The starting design is an 81-residue minibinder that has no well-defined predicted position on its target, fatty acyl-CoA reductase. All structures and effects on binding described here are computed, not measured.

Target sequence: MSTLPLSGKLALVTGASRGIGAATAEALGAAGAHVILTARTVAGLEEVEEHIHSAGGNATIAPLDLIDGESIGRLAQAVSGRWQALDVLVLNAATLGSLAAVPAIDAKEFARLLTLNIAAPQALIAAFDPMLRASANARVIAVTSSVATAPRAYWGGYGASKAALETLVSAYGEEVKNISAIRTHIVDPGATRTAMRARAFPGEDPATLKGPEVVGQAIVDLVLTDRPNGYHHRVD

Starting binder sequence: GRLTEEDAARLRAEARRMLRRFSKNPRSRRELAAEILRHYEAWRRERGLTGEPSLAEFYRFLYSYFPGDFDNAEQIAEDED

Each mutant is made from, and compared with, the parent sequence, meaning the best design so far.

## Mutant 1: Y63K

What happens when Y63, in the binder's third helix, becomes lysine?

Result: Predicted affinity decreases, and the swap is dropped. A flexible, positively charged chain replaces an aromatic ring, but neither design is placed reliably on the target, so contacts cannot explain the loss.

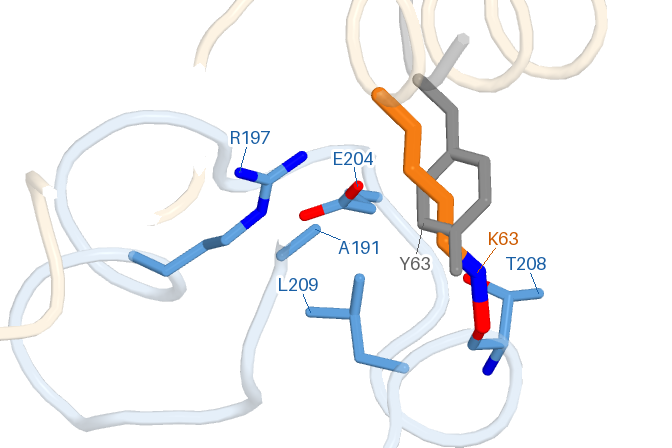
Y63K near target residues R197, E204 and L209, with the old side chain in gray, the new one in orange and the target's residues in blue. Dashes in these pictures mark polar contacts in a single prediction; the description keeps to bonds found in a majority of the models.

## Mutant 2: Y63F

How does phenylalanine fare at the same position?

Result: Predicted affinity is about the same, and Y63 stays. The swap keeps the ring and removes only its hydroxyl. With the binder's placement still uncertain, this says little about what the hydroxyl could do at an interface.

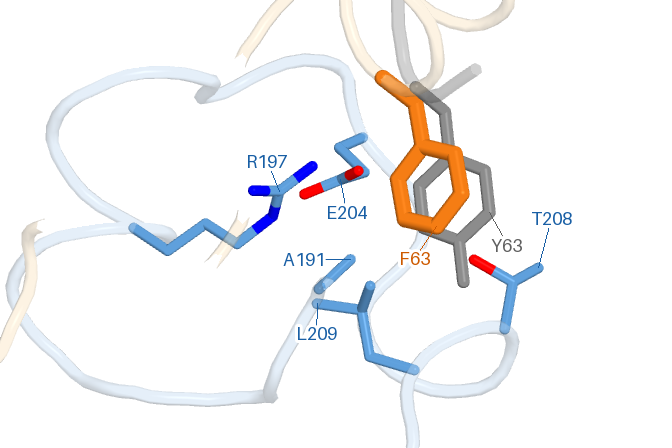
Y63F with target residues A191, R197 and E204.

## Mutant 3: L32P

What does proline do in place of L32, in the binder's second helix?

Result: It brings a predicted loss and is not kept. There are no dependable contacts to compare. Proline lacks the backbone NH that helical hydrogen bonding needs, so it may disturb the binder's own fold.

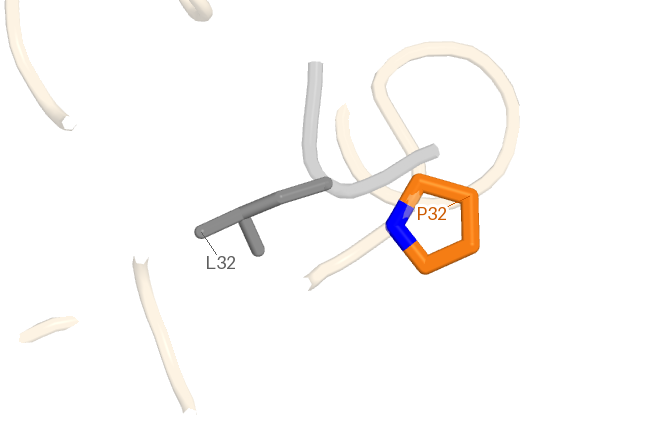
L32P, with the old binder laid onto the new pose and no target residue close enough to draw.

## Mutant 4: D69Y

What follows when D69, in the loop after the binder's third helix, becomes tyrosine?

Result: Predicted affinity decreases, so D69 remains. A small acid gives way to a bulky ring, but without a settled position for either design, the cause is unclear.

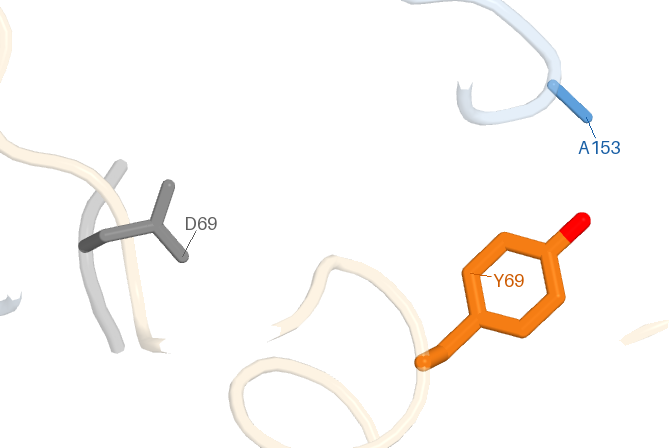
D69Y near target A153, with the old binder laid onto the new pose.

## Mutant 5: L32Y

How does the binder respond to tyrosine at position 32 of its second helix?

Result: The predicted gain is large, and this mutant becomes the parent sequence. The binder now takes up a defined position, with Y32 lying against target Y154 and hydrogen bonding to target W155. Tyrosine offers a flat ring and a polar tip, both absent from leucine, and that combination probably anchors the helix on this aromatic loop of the target.

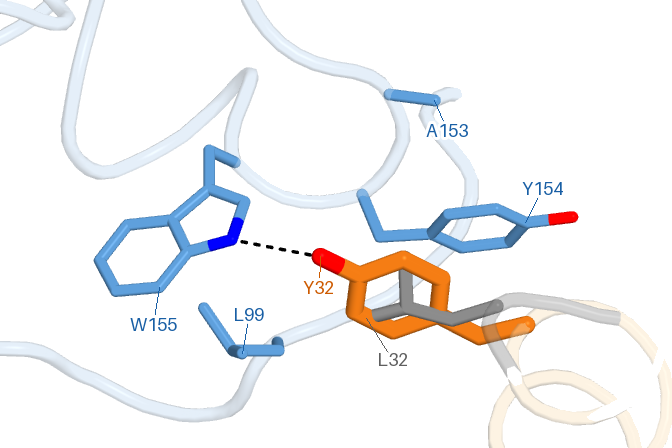
L32Y among target residues L99, A153, Y154 and W155.

## Mutant 6: N72S and I76F

What is the effect of making N72S and I76F together in the binder's C-terminal loop?

Result: Predicted affinity hardly moves, and neither swap is kept. N72 rests against target V143 and P189 and hydrogen bonds to target Y158 and the T144 backbone, whereas the shorter serine only grazes this pocket. At binder position 76, contact with target R40 gives way to phenylalanine packing against target L96 and M196. New hydrophobic contact may offset lost polar contact, but the swaps are not tested separately.

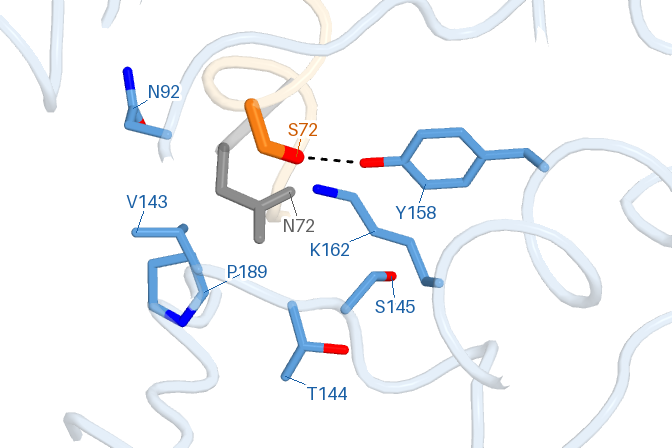
N72S with target residues V143, T144, Y158 and P189.

## Mutant 7: F22L and S28A

What comes of pairing F22L in the binder's first helix with S28A in its second?

Result: The pair gives a predicted loss and is discarded. F22 touches target L96, L99 and A200, while leucine retains only the packing and backbone hydrogen bond with L99. A28 still meets target A100 but lacks the hydroxyl for serine's bond to the target A101 backbone. Either swap could be responsible, and contacts also shift at binder E35, Y63 and D71.

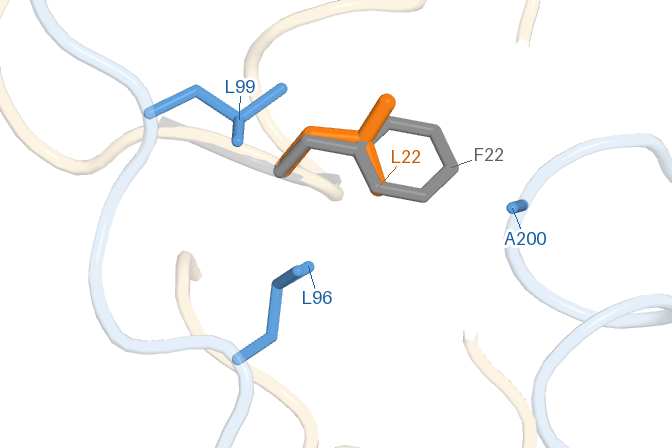
F22L beside target L96, L99 and A200.

## Mutant 8: Y59H

Does histidine in place of Y59, in the binder's third helix, make a difference?

Result: Predicted affinity is essentially unchanged, and Y59 is retained. Tyrosine leans on target F201, while the smaller, more polar histidine makes no lasting contact with the target. This particular contact with F201 therefore seems to contribute little.

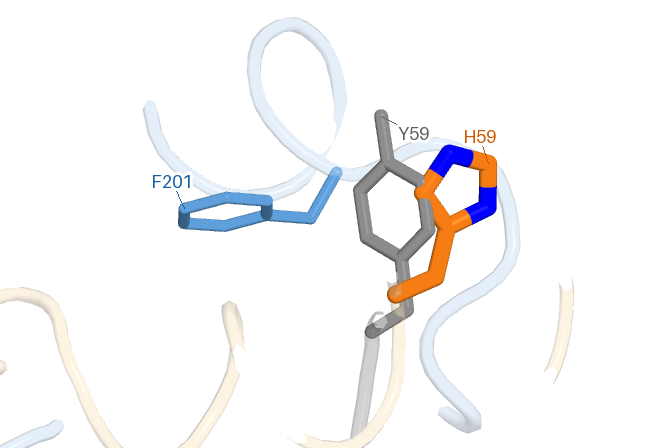
Y59H with target F201.

## Mutant 9: Y32M

What happens if methionine replaces Y32 in the binder's second helix?

Result: Predicted affinity decreases, and the parent sequence keeps tyrosine. Methionine lies against target L99 and Y154, but the hydrogen bond to target W155 is gone. Hydrophobic contact alone appears to be an incomplete substitute for a ring bearing a hydroxyl.

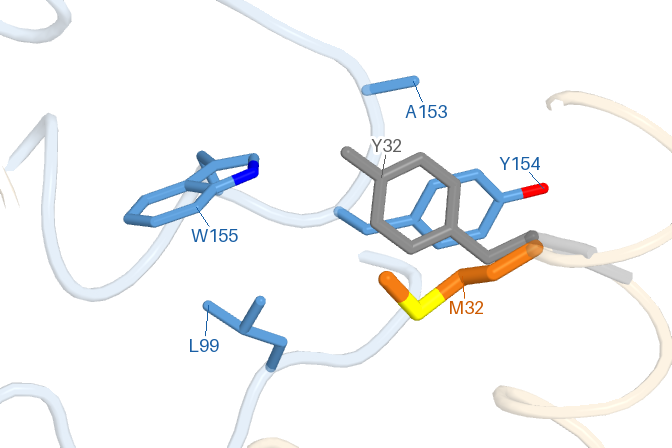
Y32M near target L99, Y154 and W155.

## Mutant 10: F22I and N72I

How does the binder fare with isoleucine replacing both F22 in its first helix and N72 in its C-terminal loop?

Result: The outcome is a predicted loss, so both swaps are dropped. I22 holds on to target L96 and L99 but does not reach A200. I72, whose side chain cannot hydrogen bond, gives up the bonds to target T144 and Y158 and sits against L96 and M196 instead. Neighboring binder D71 also loses contact with target T192 and R197. The loss cannot be assigned to either swap alone.

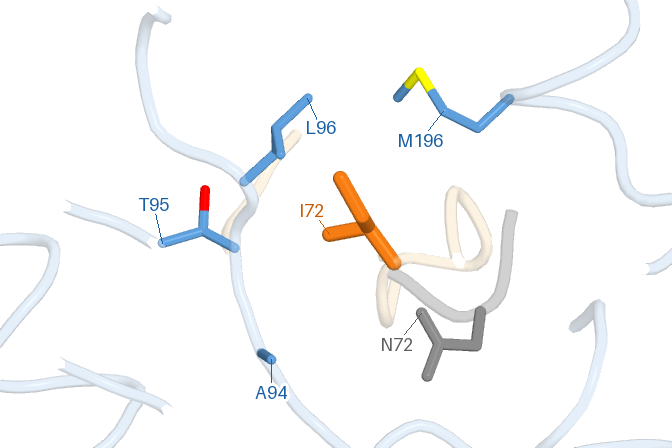
N72I with target A94, T95, L96 and M196, the old binder laid onto the new pose.

## Mutant 11: F70Q

What does glutamine do in place of F70, in the binder's C-terminal loop?

Result: Predicted affinity decreases, and F70 stays. The phenylalanine sits among target W155, M196, A200 and F201, of which glutamine touches only W155. A polar amide is probably a poor match for this largely hydrophobic hollow.

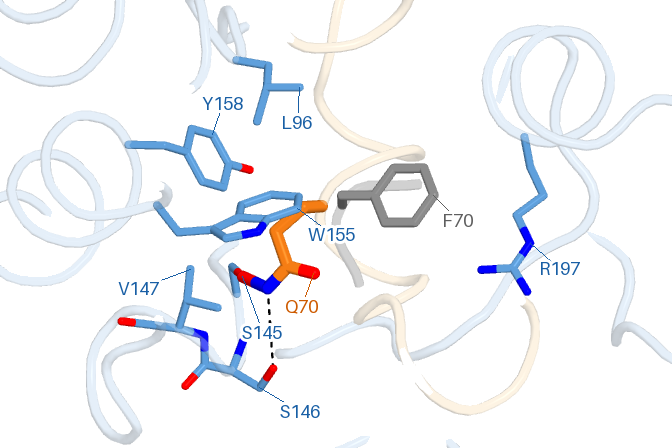
F70Q among target residues including L96, V147, W155 and Y158.

## Mutant 12: Q75P

Farther along that loop, what is the effect of turning Q75 into proline?

Result: Predicted affinity increases, and Q75P joins the parent sequence. Glutamine contacts target A94 and T95, whereas proline rests its nonpolar ring on target M196. Proline also restricts the backbone, which may steady the loop. The gain comes even though binder R21 loses a hydrogen bond to the target R199 backbone.

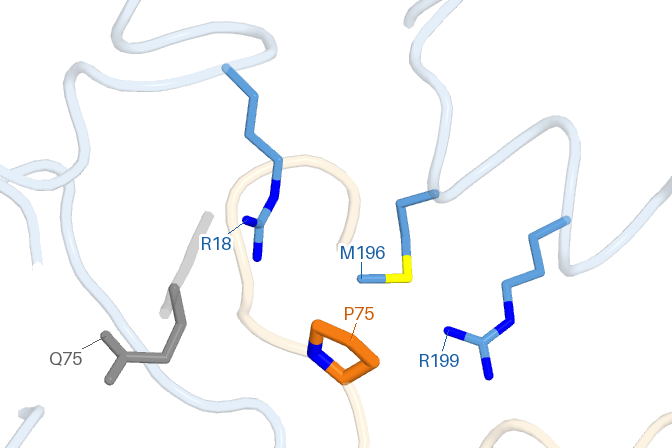
Q75P near target R18, M196 and R199, with the old binder laid onto the new pose.

## Mutant 13: Y32V and P67D

What follows from combining Y32V in the binder's second helix with P67D just after its third?

Result: Predicted affinity decreases sharply, and neither swap is carried forward. Valine touches target L99 and Y154 but cannot make tyrosine's hydrogen bond to W155. D67 forms a salt bridge with target R234 at the expense of proline's packing against V147, R152 and W155. Binder S23, K24 and S28 also lose contacts along target S98 to A101. New interactions, including a salt bridge from binder D69 to target R152, apparently fail to compensate, though each swap's share is unknown.

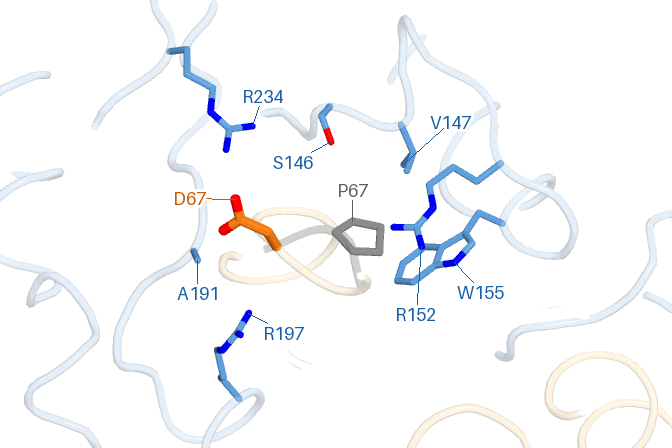
P67D with target V147, R152, W155 and R234.

## Mutant 14: S23Q

What happens when S23, between the binder's first and second helices, becomes glutamine?

Result: There is a large predicted loss, so serine stays. Both residues hydrogen bond to the backbone of target L99, but only serine also fits snugly against it. Binder K24 loses its backbone bond to target S98, and binder S28 loses its hold on target A100 and A101. The longer side chain seems to pry this turn away from the target loop.

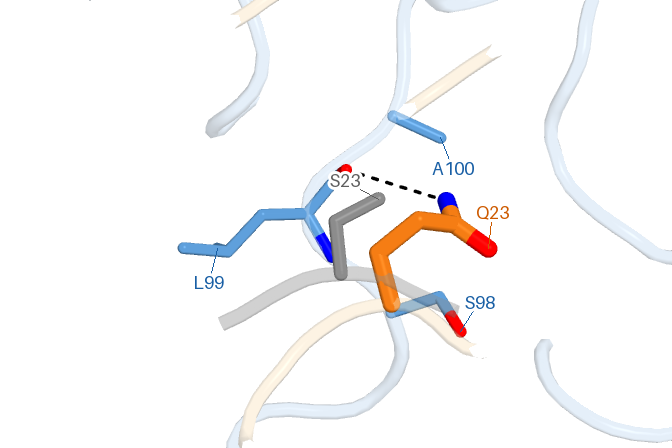
S23Q beside target S98, L99 and A100.

## Mutant 15: Y65W

How does tryptophan compare with Y65 at the end of the binder's third helix?

Result: It gives a predicted gain and enters the parent sequence. The backbone hydrogen bond to target R152 persists, and the residue now also lies against that arginine. A broad indole ring suits arginine's flat, positively charged group, which may explain the gain. Binder A73 also picks up contact with target A94.

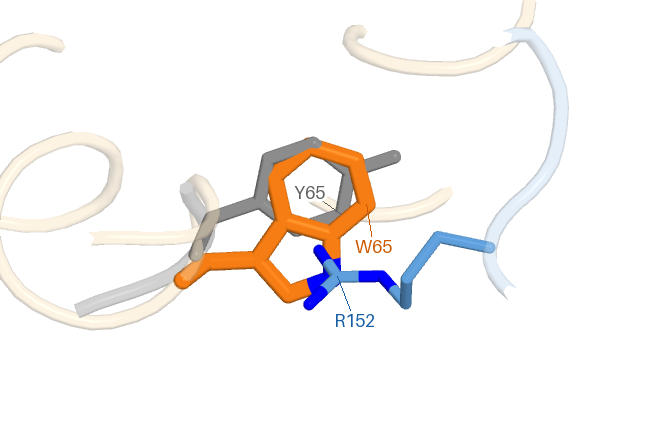
Y65W with target R152.

## Mutant 16: Y32N

What is the effect of asparagine at position 32 in the binder's second helix?

Result: Predicted affinity decreases steeply, and Y32 is kept. In the parent sequence, tyrosine packs against target Y154 and W155 and hydrogen bonds to W155. With asparagine, the binder can no longer be placed reliably. A hydrogen-bonding group seems insufficient without the ring's reach and surface.

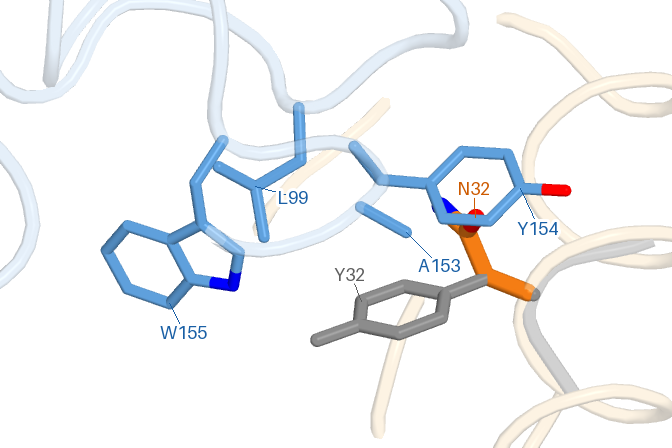
Y32N near target L99, Y154 and W155, with the mutant laid onto the earlier design's pose.

## Mutant 17: E35H and A77P

What comes of E35H in the binder's second helix together with A77P near its C-terminus?

Result: Predicted affinity increases, and both swaps pass into the parent sequence. E35 only brushes target Y154, while histidine settles against both A153 and Y154. Binder position 77 has no persistent target contact before or after, and binder D69 gains a backbone hydrogen bond to target S145. The histidine ring may add useful packing and the proline may stiffen the tail, but neither can be credited alone.

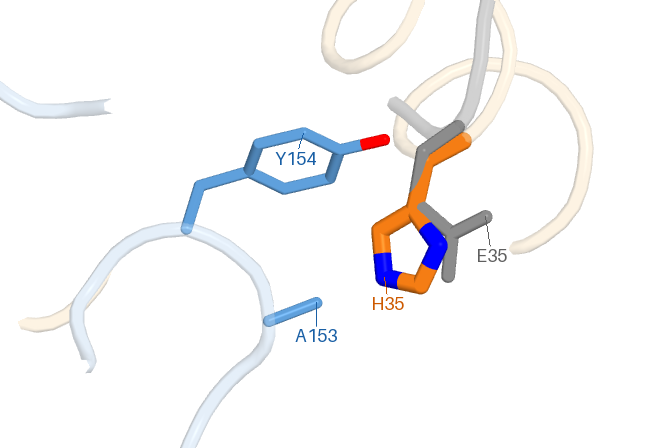
E35H beside target A153 and Y154.

## Mutant 18: Y63M

How does methionine fare in place of Y63, in the binder's third helix?

Result: The predicted loss is large, and the swap is rejected. Methionine still touches target F201 and E204, but the hydrogen bond from the binder backbone to target R197 disappears, as does the one to the target E204 backbone. Binder R21 also lets go of target A200 and P202 and comes close to the like-charged target R199. The rigid ring may help hold this region in register. That fits the earlier lysine and phenylalanine outcomes, although those come from a binder with no defined position.

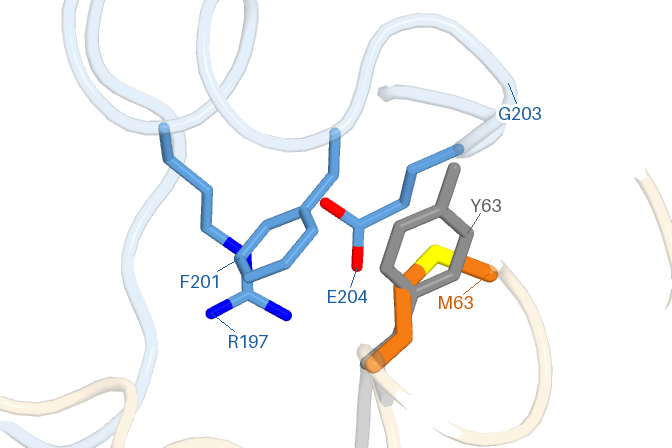
Y63M with target R197, F201, G203 and E204.

## The best design

The best design is mutant 17, which carries L32Y, E35H, Y65W, Q75P and A77P. It shows a large predicted gain over the start and has a confidently modelled interface.

Final binder sequence: GRLTEEDAARLRAEARRMLRRFSKNPRSRREYAAHILRHYEAWRRERGLTGEPSLAEFYRFLYSWFPGDFDNAEPIPEDED

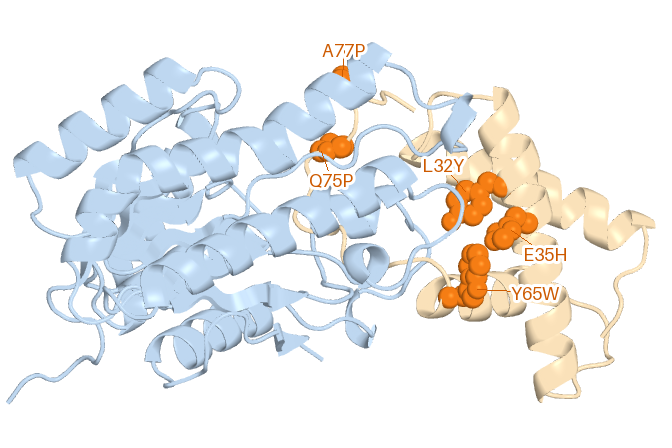
The whole final complex, with the target in pale blue, the binder in pale orange and the side chains that differ from the start as orange spheres.

## What this target wants from a binder

Above all, the predictions favor tyrosine at binder position 32, where it combines ring packing and hydrogen bonding at target Y154 and W155. Leucine, methionine and asparagine all do less well. Along the same target loop, they favor binder W65 against target R152. Binder H35 lies against target A153 and Y154, though its benefit is seen only together with P77.

At target S98 to A101, the predictions favor a close fit, with a small, hydrogen-bonding serine at binder position 23. Binder F22 and S28 flank it and look worth keeping, as does P67 against target W155, although the evidence for these comes from paired swaps.

Around target M196 to E204, the favored binder residues are an aromatic Y63, a hydrophobic F70 and a compact P75. Binder Y59 seems less important. In the final model, binder D69 hydrogen bonds to target S145 and S146 and forms a salt bridge with R234, suggesting that a small acid suits that spot.

The predictions argue against removing the rings at binder positions 32, 63 and 70, lengthening S23 to glutamine, or putting proline into the helix at position 32. They also caution against judging a swap by the new contacts it makes, since these can come at the cost of packing and hydrogen bonds elsewhere.